# Mutating an antibody Fv against a GIY-YIG domain-containing protein

The target was a GIY-YIG domain-containing protein from the Patescibacteria group.

Target sequence: MFYVYILRTTANTLYSGQTNNLKRRVEEHATLGGRASKYIKRFLGCKLVYYEIWPTRSKAMRREIELKKLSHIEKETLIKQNQIPLTNF

Starting Fv, numbered sequentially along each chain: VH: EVKLLESGGGLVKPGGSLKLSCTASGILLRFNEMSWVRQIPEKRLEWVASIDLLGDAEYPDSVAGRFTISRDNVRNILYLQMSSLRSEDTALYYCARLFNLHYWGQGTLVTVSS VL: DIVMTQAAFSNPVTLGTSASISCRSTKSFDSDEYSFQLYWYLQKPGQSPQLLIYQLTYRASGVPNRFSSSGSGTDFTLRISRVEAEDVGVYYCAQSLGSRVTFGGGTKLEIK

Here is the predicted structure of the unmutated complex.
Amino acid sequence: MFYVYILRTTANTLYSGQTNNLKRRVEEHATLGGRASKYIKRFLGCKLVYYEIWPTRSKAMRREIELKKLSHIEKETLIKQNQIPLTNF
Amino acid sequence: EVKLLESGGGLVKPGGSLKLSCTASGILLRFNEMSWVRQIPEKRLEWVASIDLLGDAEYPDSVAGRFTISRDNVRNILYLQMSSLRSEDTALYYCARLFNLHYWGQGTLVTVSS
Amino acid sequence: DIVMTQAAFSNPVTLGTSASISCRSTKSFDSDEYSFQLYWYLQKPGQSPQLLIYQLTYRASGVPNRFSSSGSGTDFTLRISRVEAEDVGVYYCAQSLGSRVTFGGGTKLEIK
């Protein structure tokens, strides 16, 4: 199972990513450790605000490319229209 | 709030075609996966089409090759093109956003009869 | 495709007592795929279906806590404590494993 996600940084910027293990990847970004993205490391923290689950890596990779092309306002709209409880994150 | 309104149902002969529409307000189809679900009177619900966030479609074998889901993200309208219709396609057809953020229309009736 | 099986009727229940509705699948829902992909809907007479439970255990917005859902493997149960007259209708389980959707046949809940 593959995940496409959006993090909100302490500066209120939005970062999009893809992973096969969402819980681990969110923890890696939150700890600002060596596996956190270079972009996320520039901020004091981040939180998960949106995710999608995809059955194949190919679909998840295609979706990540699309999300990275969205404007900040478009990402905020996507997040607002898909507000579900973010369990255990 | 969110409203889904289906239209285009009616009476059609076997072998005929019909195109259903679903006008959405309060959500953007561009940012929501969408489905068509049908219900034969007094019977179970049957999923018949979905279009995902990438624009890729899925169908069950019962309608594959005969039904096509599509959307117009500018006009915010979901479509179901039905062809080679059979009597067993007679049902109430719902436009739906399924699962975690659910919305259902009230349905449009399709009757396939001689 | 995954088949979801439900009995067509529950035993009629007395108002204020508990009811259970069962759903079985032809494919096992392992824990890492499991919590994402099982849903419960209620269709009240004359209405469109409404979501009760998503991802096996989470109640949809506005659904009272007297509704709960549990299960593992191929066997799932929706429980309704303190059944009320407004709970009458047909209950459907649904799955979305592998992007293809199937509904159970529905279980009608009746009040004595």

All structures and binding changes below were computed predictions, not laboratory measurements.

## Round 1: VH R30N + D52E + N100I

VH R30N + D52E + N100I yielded a far looser predicted binder than the start, the first working design, and was dropped. VH Arg30 had formed a salt bridge with target Glu74, VH Asp52 had paired with target Lys59 beside Trp54, and VH Asn100 had rested against target Ile84. The variant could not be placed reliably, so blame remained unassigned.

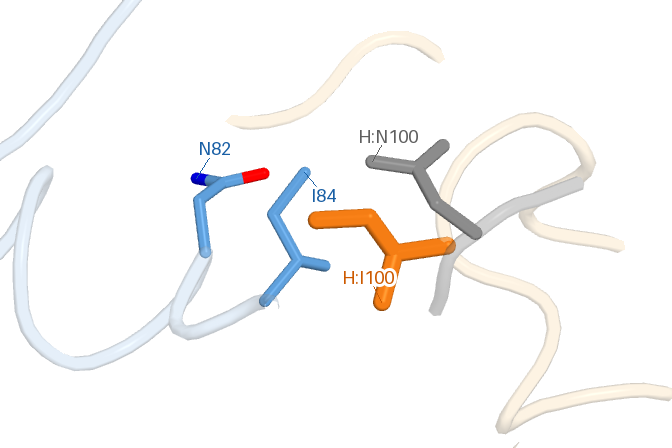
VH N100I near target Asn82 and Ile84, overlaid on the earlier pose, with the old side chain gray, the new orange and target residues blue. Each close-up shows one of several predicted models, with close polar atoms joined by dashes; only those that persist from model to model count as bonds in the text.

## Round 2: VH L54H + L101P

In the VH L54H + L101P variant, predicted recognition was far poorer, and both mutations were discarded. VH Leu54, in CDR-H2, had nestled among target Trp54, Lys59, Arg62, Arg63 and Glu66, whose ring and long aliphatic stems could suit a nonpolar partner. VH Leu101 had met target Asn82 and Gln83. No dependable complex emerged.

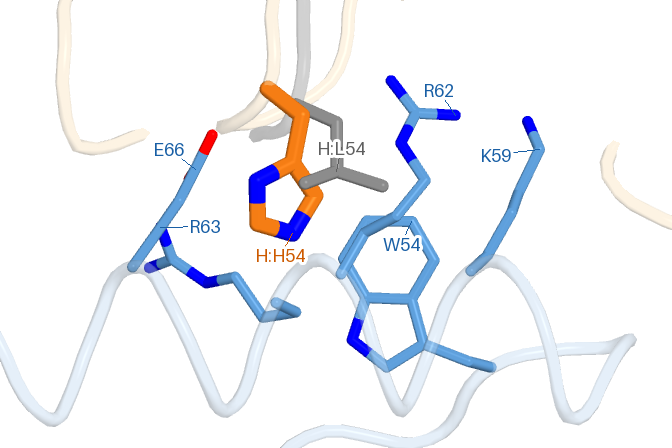
VH L54H overlaid on the earlier pose, among target Trp54, Lys59, Arg62, Arg63 and Glu66.

## Round 3: VH F31N + L54K + R97S

One would expect VH F31N + L54K + R97S to bind far more weakly, and it was rejected. VH Phe31, in CDR-H1, had covered target Leu70, Glu74, Thr77 and Leu78, a partly hydrophobic patch probably ill suited to asparagine. VH Arg97 had hydrogen-bonded to target Asn82, and the new lysine risked repulsion from basic target residues. The variant's placement was uncertain.

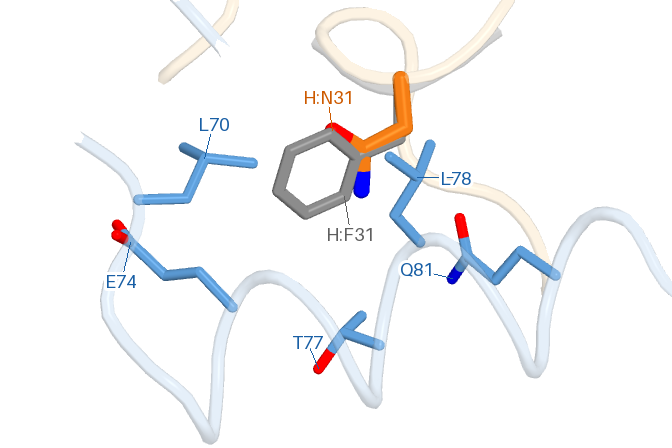
VH F31N overlaid on the earlier pose, near target Leu70, Glu74, Thr77 and Leu78.

## Round 4: VH L54S + VL Y54K

VH L54S + VL Y54K gave a much looser binder in the model and was set aside. Serine offered little of VH Leu54's nonpolar bulk, while lysine removed the ring that framework VL Tyr54 had laid against target Pro85. With no trustworthy pose, either loss might have mattered.

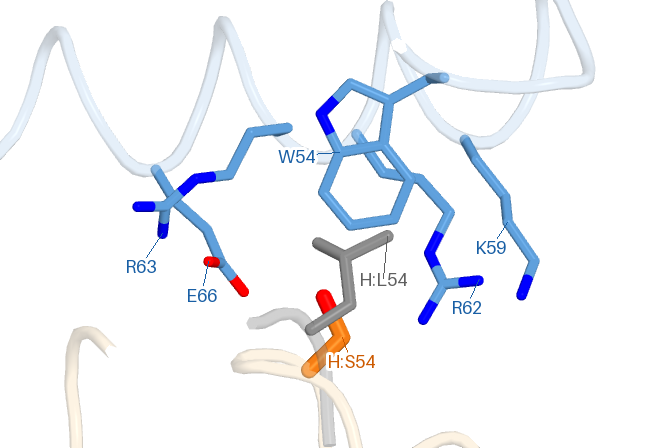
VH L54S overlaid on the earlier pose, near target Trp54, Lys59 and Arg63.

## Round 5: VH R30M + F31D + L53N

With VH R30M + F31D + L53N, predicted recognition fell far below the working design's, which stood. VH Leu53 had lain against target Glu52, Trp54 and Arg63. Making both it and VH Phe31 polar, while removing the charge facing target Glu74, plausibly undermined both loops. The complex remained unresolved.

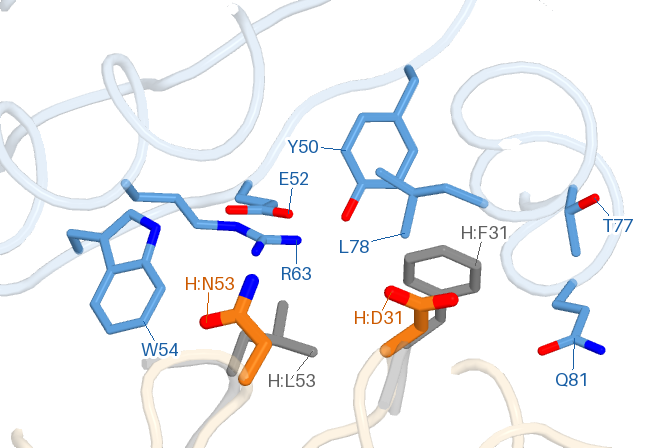
VH F31D and L53N overlaid on the earlier pose, near target Glu52, Trp54, Arg63, Thr77 and Leu78.

## Round 6: VH D52S + D56Y

VH D52S + D56Y was expected to bind much more weakly and was not kept. Both aspartates had formed salt bridges with target Lys59, and VH Asp56 also with target Arg62. No reliable pose was obtained, but neutral replacements presumably left this basic patch uncompensated.

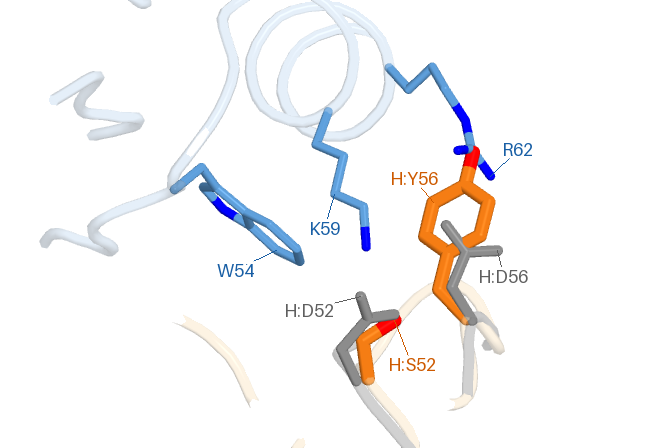
VH D56Y and D52S overlaid on the earlier pose, beside target Trp54, Lys59 and Arg62.

## Round 7: VH D52E + L54K + VL D32N

VH D52E + L54K + VL D32N produced a far looser predicted binder and was abandoned. VL Asp32 had made no lasting target contact, so suspicion fell on CDR-H2. Glutamate retained the charge but lengthened its reach, and lysine added positive charge beside target Lys59, Arg62 and Arg63. The binding geometry was indeterminate.

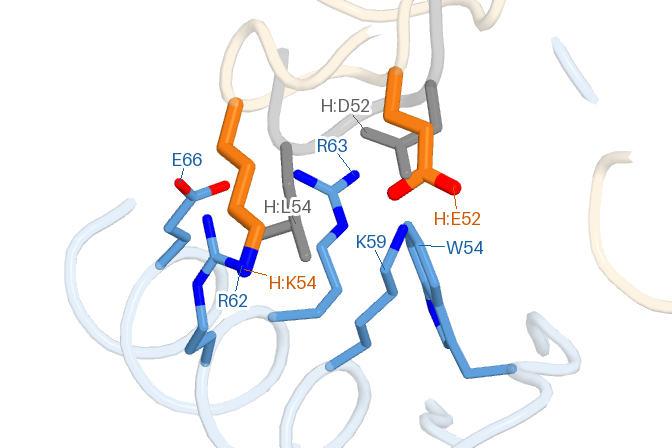
VH L54K and D52E overlaid on the earlier pose, near target Trp54, Lys59, Arg62 and Arg63.

## Round 8: VH I27Q + D52Y + VL E33M

In the VH I27Q + D52Y + VL E33M variant, modelled recognition was much poorer, leaving the working design unchanged. VH Ile27 had only grazed target Gln81, and VL Glu33 had touched target Met1. Losing the VH Asp52 salt bridge seemed the likelier cost, though no credible pose supported this.

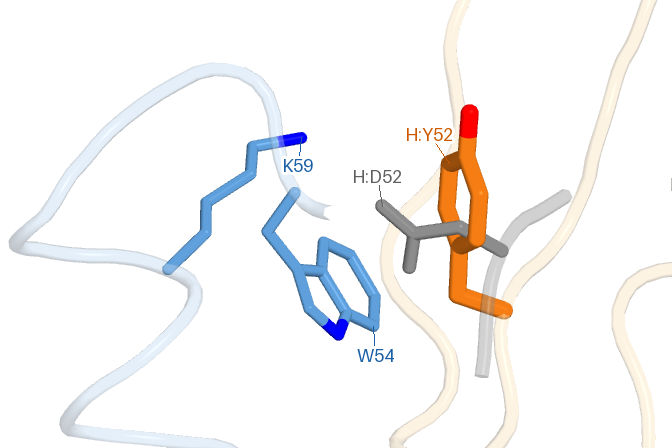
VH D52Y overlaid on the earlier pose, beside target Trp54 and Lys59.

## Round 9: VH L28I + F31L

One would expect VH L28I + F31L to bind more weakly, so it was not adopted. VH Leu31 still reached target Leu70, Thr77 and Leu78, but lost phenylalanine's contact with Glu74 and its backbone hydrogen bond to Asn82. VH Ile28 merely brushed target Thr77 and Gln81, giving up a backbone hydrogen bond to the latter. Although VH Leu101 gained contact with target Gln81, the loop apparently sat less snugly.

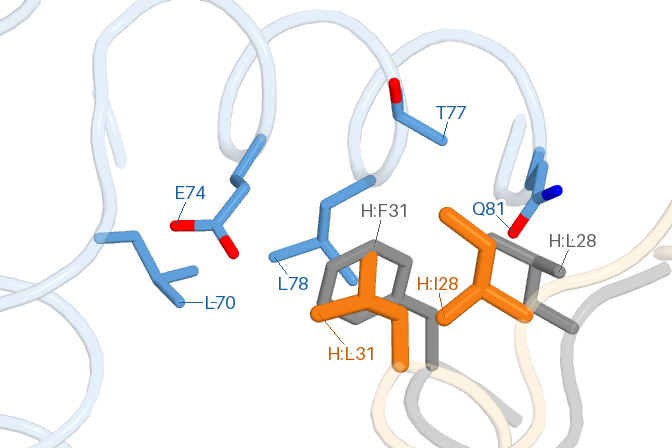
VH F31L and L28I near target Leu70, Glu74, Thr77, Leu78 and Gln81.

## Round 10: VH D52M + L54I

VH D52M + L54I yielded a much looser computed binder, without a dependable pose, and was dropped. Methionine could not form a salt bridge with target Lys59. Isoleucine preserved leucine's hydrophobicity but branched closer to the backbone, a change whose separate effect was unknown.

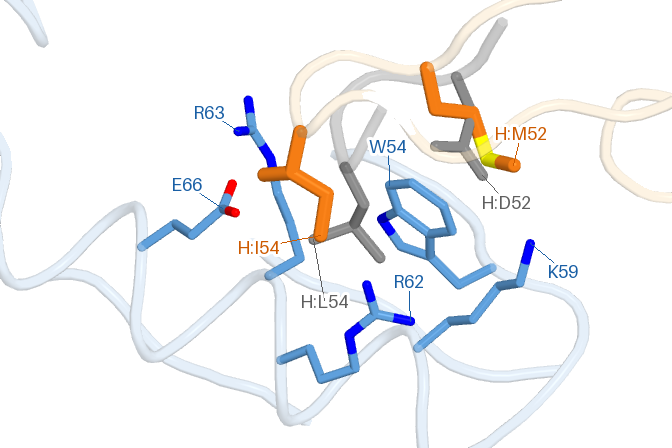
VH L54I and D52M overlaid on the earlier pose, near target Trp54, Lys59 and Arg63.

## Round 11: VH L54R + L101N

With VH L54R + L101N, predicted recognition was far poorer, and the start remained the working design. Arginine would have faced target Arg62 and Arg63, while asparagine replaced the leucine beside target Asn82 and Gln83. Repulsion was plausible, but the variant could not be positioned with confidence.

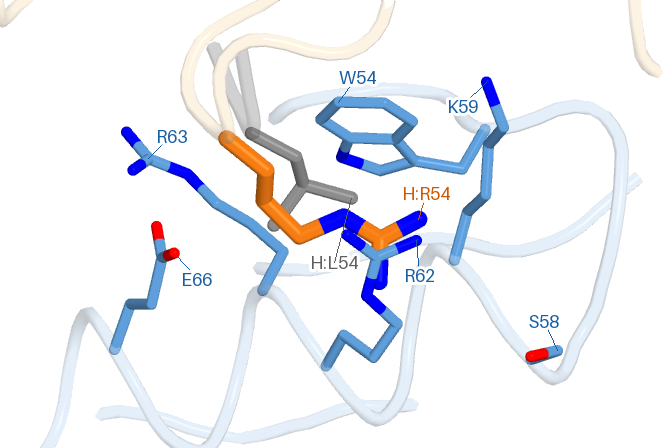
VH L54R overlaid on the earlier pose, near target Trp54, Lys59, Arg62 and Arg63.

## Round 12: VH N32Q + VL F36Y

VH N32Q + VL F36Y was expected to bind more tightly and became the working design. VH Asn32 had hydrogen-bonded to target Gln81, and the longer glutamine bonded to that residue's backbone, perhaps with better geometry. VL Tyr36 gave up phenylalanine's contact with target Ile53. The contacts did not clearly explain the gain or credit either mutation.

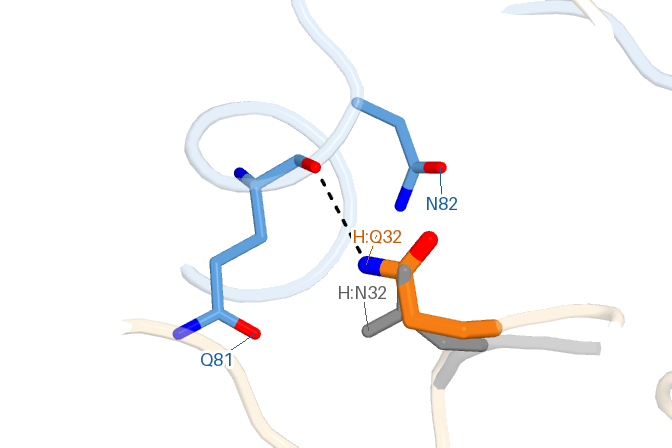
VH N32Q beside target Gln81 and Asn82.

## Round 13: VH L54N + VL Y54I + S99I

VH L54N + VL Y54I + S99I gave a far looser predicted binder than the new working design and was rejected. It made VH Leu54 polar and removed the ring against target Pro85, while VL Ser99 had only skimmed target Pro55. No reliable complex was available to separate these effects.

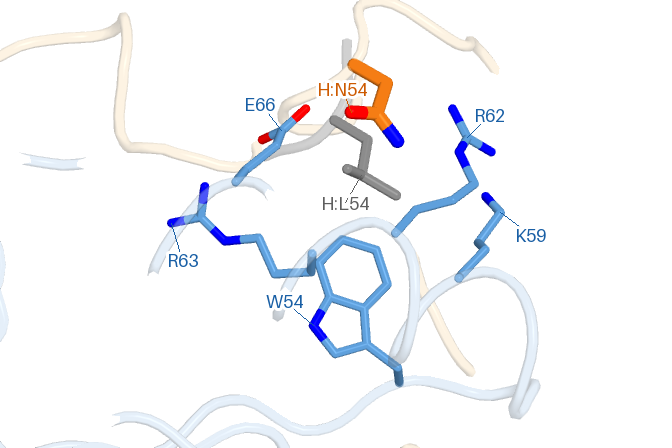
VH L54N overlaid on the earlier pose, near target Trp54, Lys59 and Arg63.

## Round 14: VH I27V + R30H + L53S

In the VH I27V + R30H + L53S variant, computed recognition was much poorer, and nothing was retained. VH Ile27 had by now settled against target Gln81. Histidine, shorter and mostly neutral, probably could not replace arginine opposite target Glu74, nor serine replace leucine against target Trp54. The pose was doubtful.

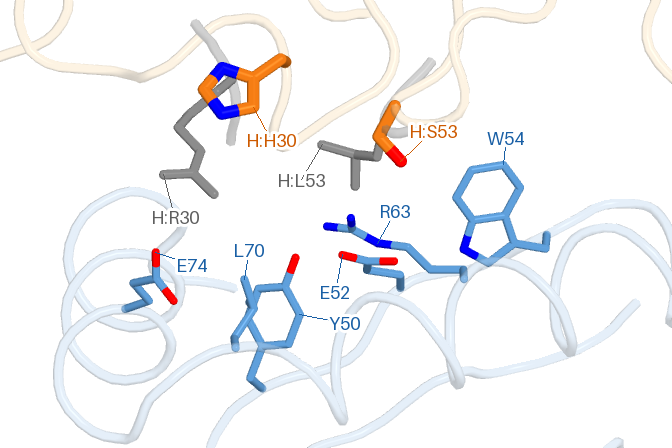
VH L53S and R30H with target Glu52, Trp54, Arg63, Leu70 and Glu74.

## Round 15: VH Q32V + D52L + N100I

One would expect VH Q32V + D52L + N100I to bind far more weakly, and it was discarded. VH Val32 only grazed target Gln81 and Asn82, losing the hydrogen bond, and VH Leu52 lost steady contact with target Trp54 and Lys59. VH Ile100 reached target Pro85 as well as Ile84, and VH Leu101 met target Gln81 and Gln83. Added packing apparently could not offset the lost polar bonds.

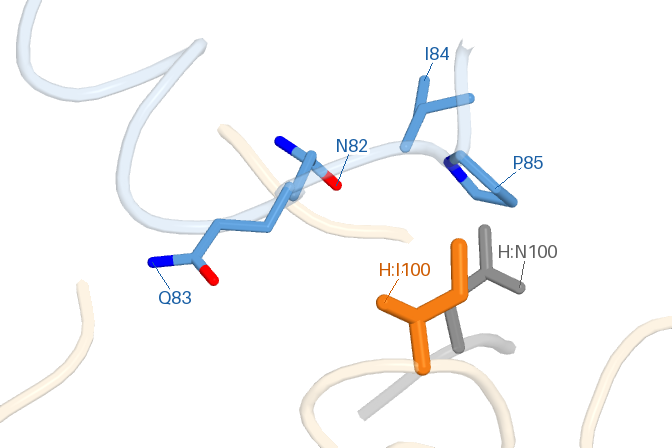
VH N100I near target Asn82, Gln83, Ile84 and Pro85, with the old binder overlaid on the new pose.

## Round 16: VH I27H + L54V

VH I27H + L54V yielded a much looser modelled binder and was set aside. Histidine replaced the isoleucine against target Gln81, and valine, though nonpolar, may have been too short for the site beside target Trp54. The placement was too uncertain to decide between them.

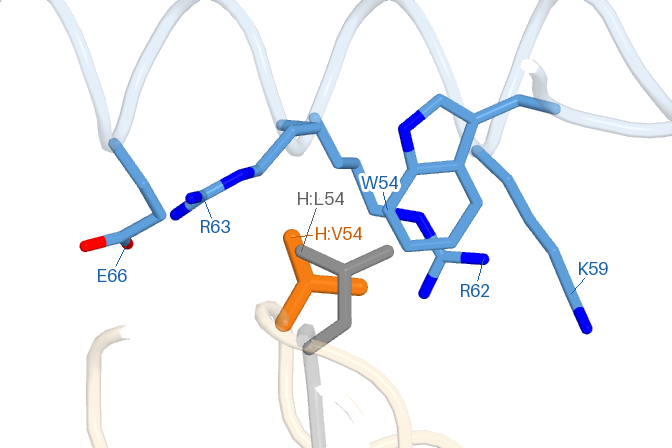
VH L54V near target Trp54, Lys59, Arg62, Arg63 and Glu66.

## Round 17: VH F99P + VL Y34F + G98F

With VH F99P + VL Y34F + G98F, predicted recognition improved, and this became the working design. VL Gly98, in CDR-L3, had scarcely reached target Pro55, whereas phenylalanine lay against target Met1, Ile53, Trp54 and Pro55. VL Phe34 kept tyrosine's contact with target Tyr3 and exchanged Lys23 for Phe89. VH position 99 made no stable contact before or after.

Elsewhere, VH Gln32 gained a hydrogen bond to target Gln81 and VL Gln55 met target Pro85, while VH Leu54, Asn100 and Leu101 lost target Glu66, Ile84 and Asn82, respectively. Greater hydrophobic burial by VL plausibly helped, although no mutation was isolated.

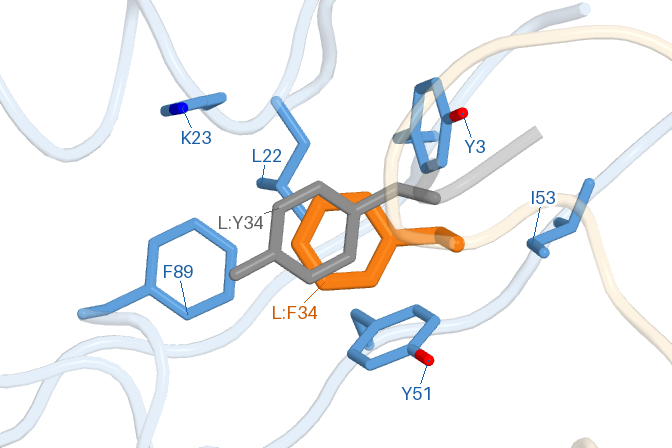
VL Y34F near target Tyr3, Lys23 and Phe89.

## Round 18: VH E33A + VL Y36R

VH E33A + VL Y36R was expected to bind about as tightly as the working design and was not carried forward. Neither position engaged the target steadily before or after, which may explain the tolerance. VL Phe34 picked up target Lys23 and Leu48, VL Ser35 met target Met1, and VL Gln55 left target Pro85.

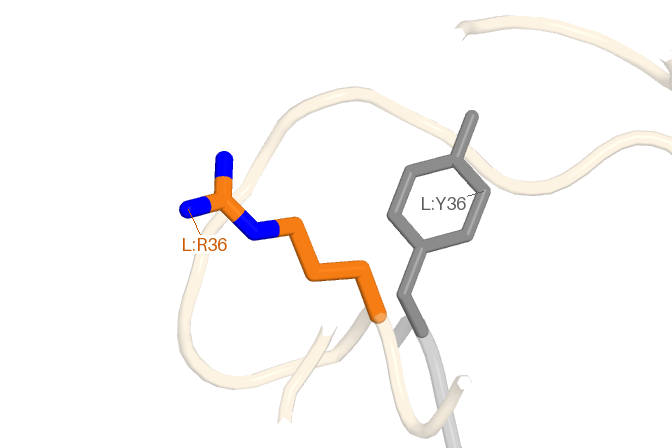
VL Y36R, with no target residue close enough to be drawn.

## The final design

The best design came from round 17. It carried VH N32Q + F99P and VL Y34F + F36Y + G98F, had a confidently modelled interface, and was predicted to bind more tightly than the start.

Final sequence: VH: EVKLLESGGGLVKPGGSLKLSCTASGILLRFQEMSWVRQIPEKRLEWVASIDLLGDAEYPDSVAGRFTISRDNVRNILYLQMSSLRSEDTALYYCARLPNLHYWGQGTLVTVSS VL: DIVMTQAAFSNPVTLGTSASISCRSTKSFDSDEFSYQLYWYLQKPGQSPQLLIYQLTYRASGVPNRFSSSGSGTDFTLRISRVEAEDVGVYYCAQSLFSRVTFGGGTKLEIK

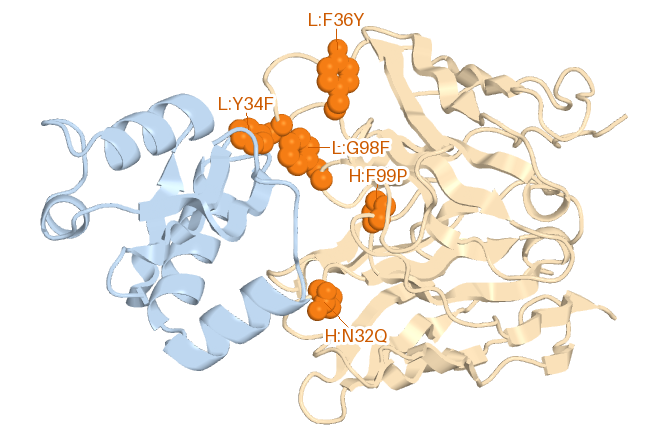
The final complex, with the target pale blue, the binder pale orange and side chains differing from the start as orange spheres.

## What this target wanted from a binder

Because mutations always came in groups, these preferences were inferences. In CDR-H1, the predictions favored aromatic VH Phe31 over target Leu70, Thr77 and Leu78, positive VH Arg30 opposite target Glu74, and hydrogen bonds to target Gln81 from VH Gln32 and the VH Leu28 backbone.

In CDR-H2, they favored VH Leu53 and Leu54 against target Trp54, flanked by acidic VH Asp52 and Asp56 facing the target's Lys59 and Arg62 patch. On the light chain, they favored rings: VL Phe98 against target Ile53, Trp54 and Pro55, VL Phe34 against target Tyr3 and Phe89, and VL Tyr54 against target Pro85.

The changes to avoid were those that disturbed the VH core. Every variant replacing VH Arg30, Phe31, Asp52, Leu53 or Leu54 had weaker predicted binding, even with similar side chains. The predictions favored preserving these residues and adding nonpolar contact around them.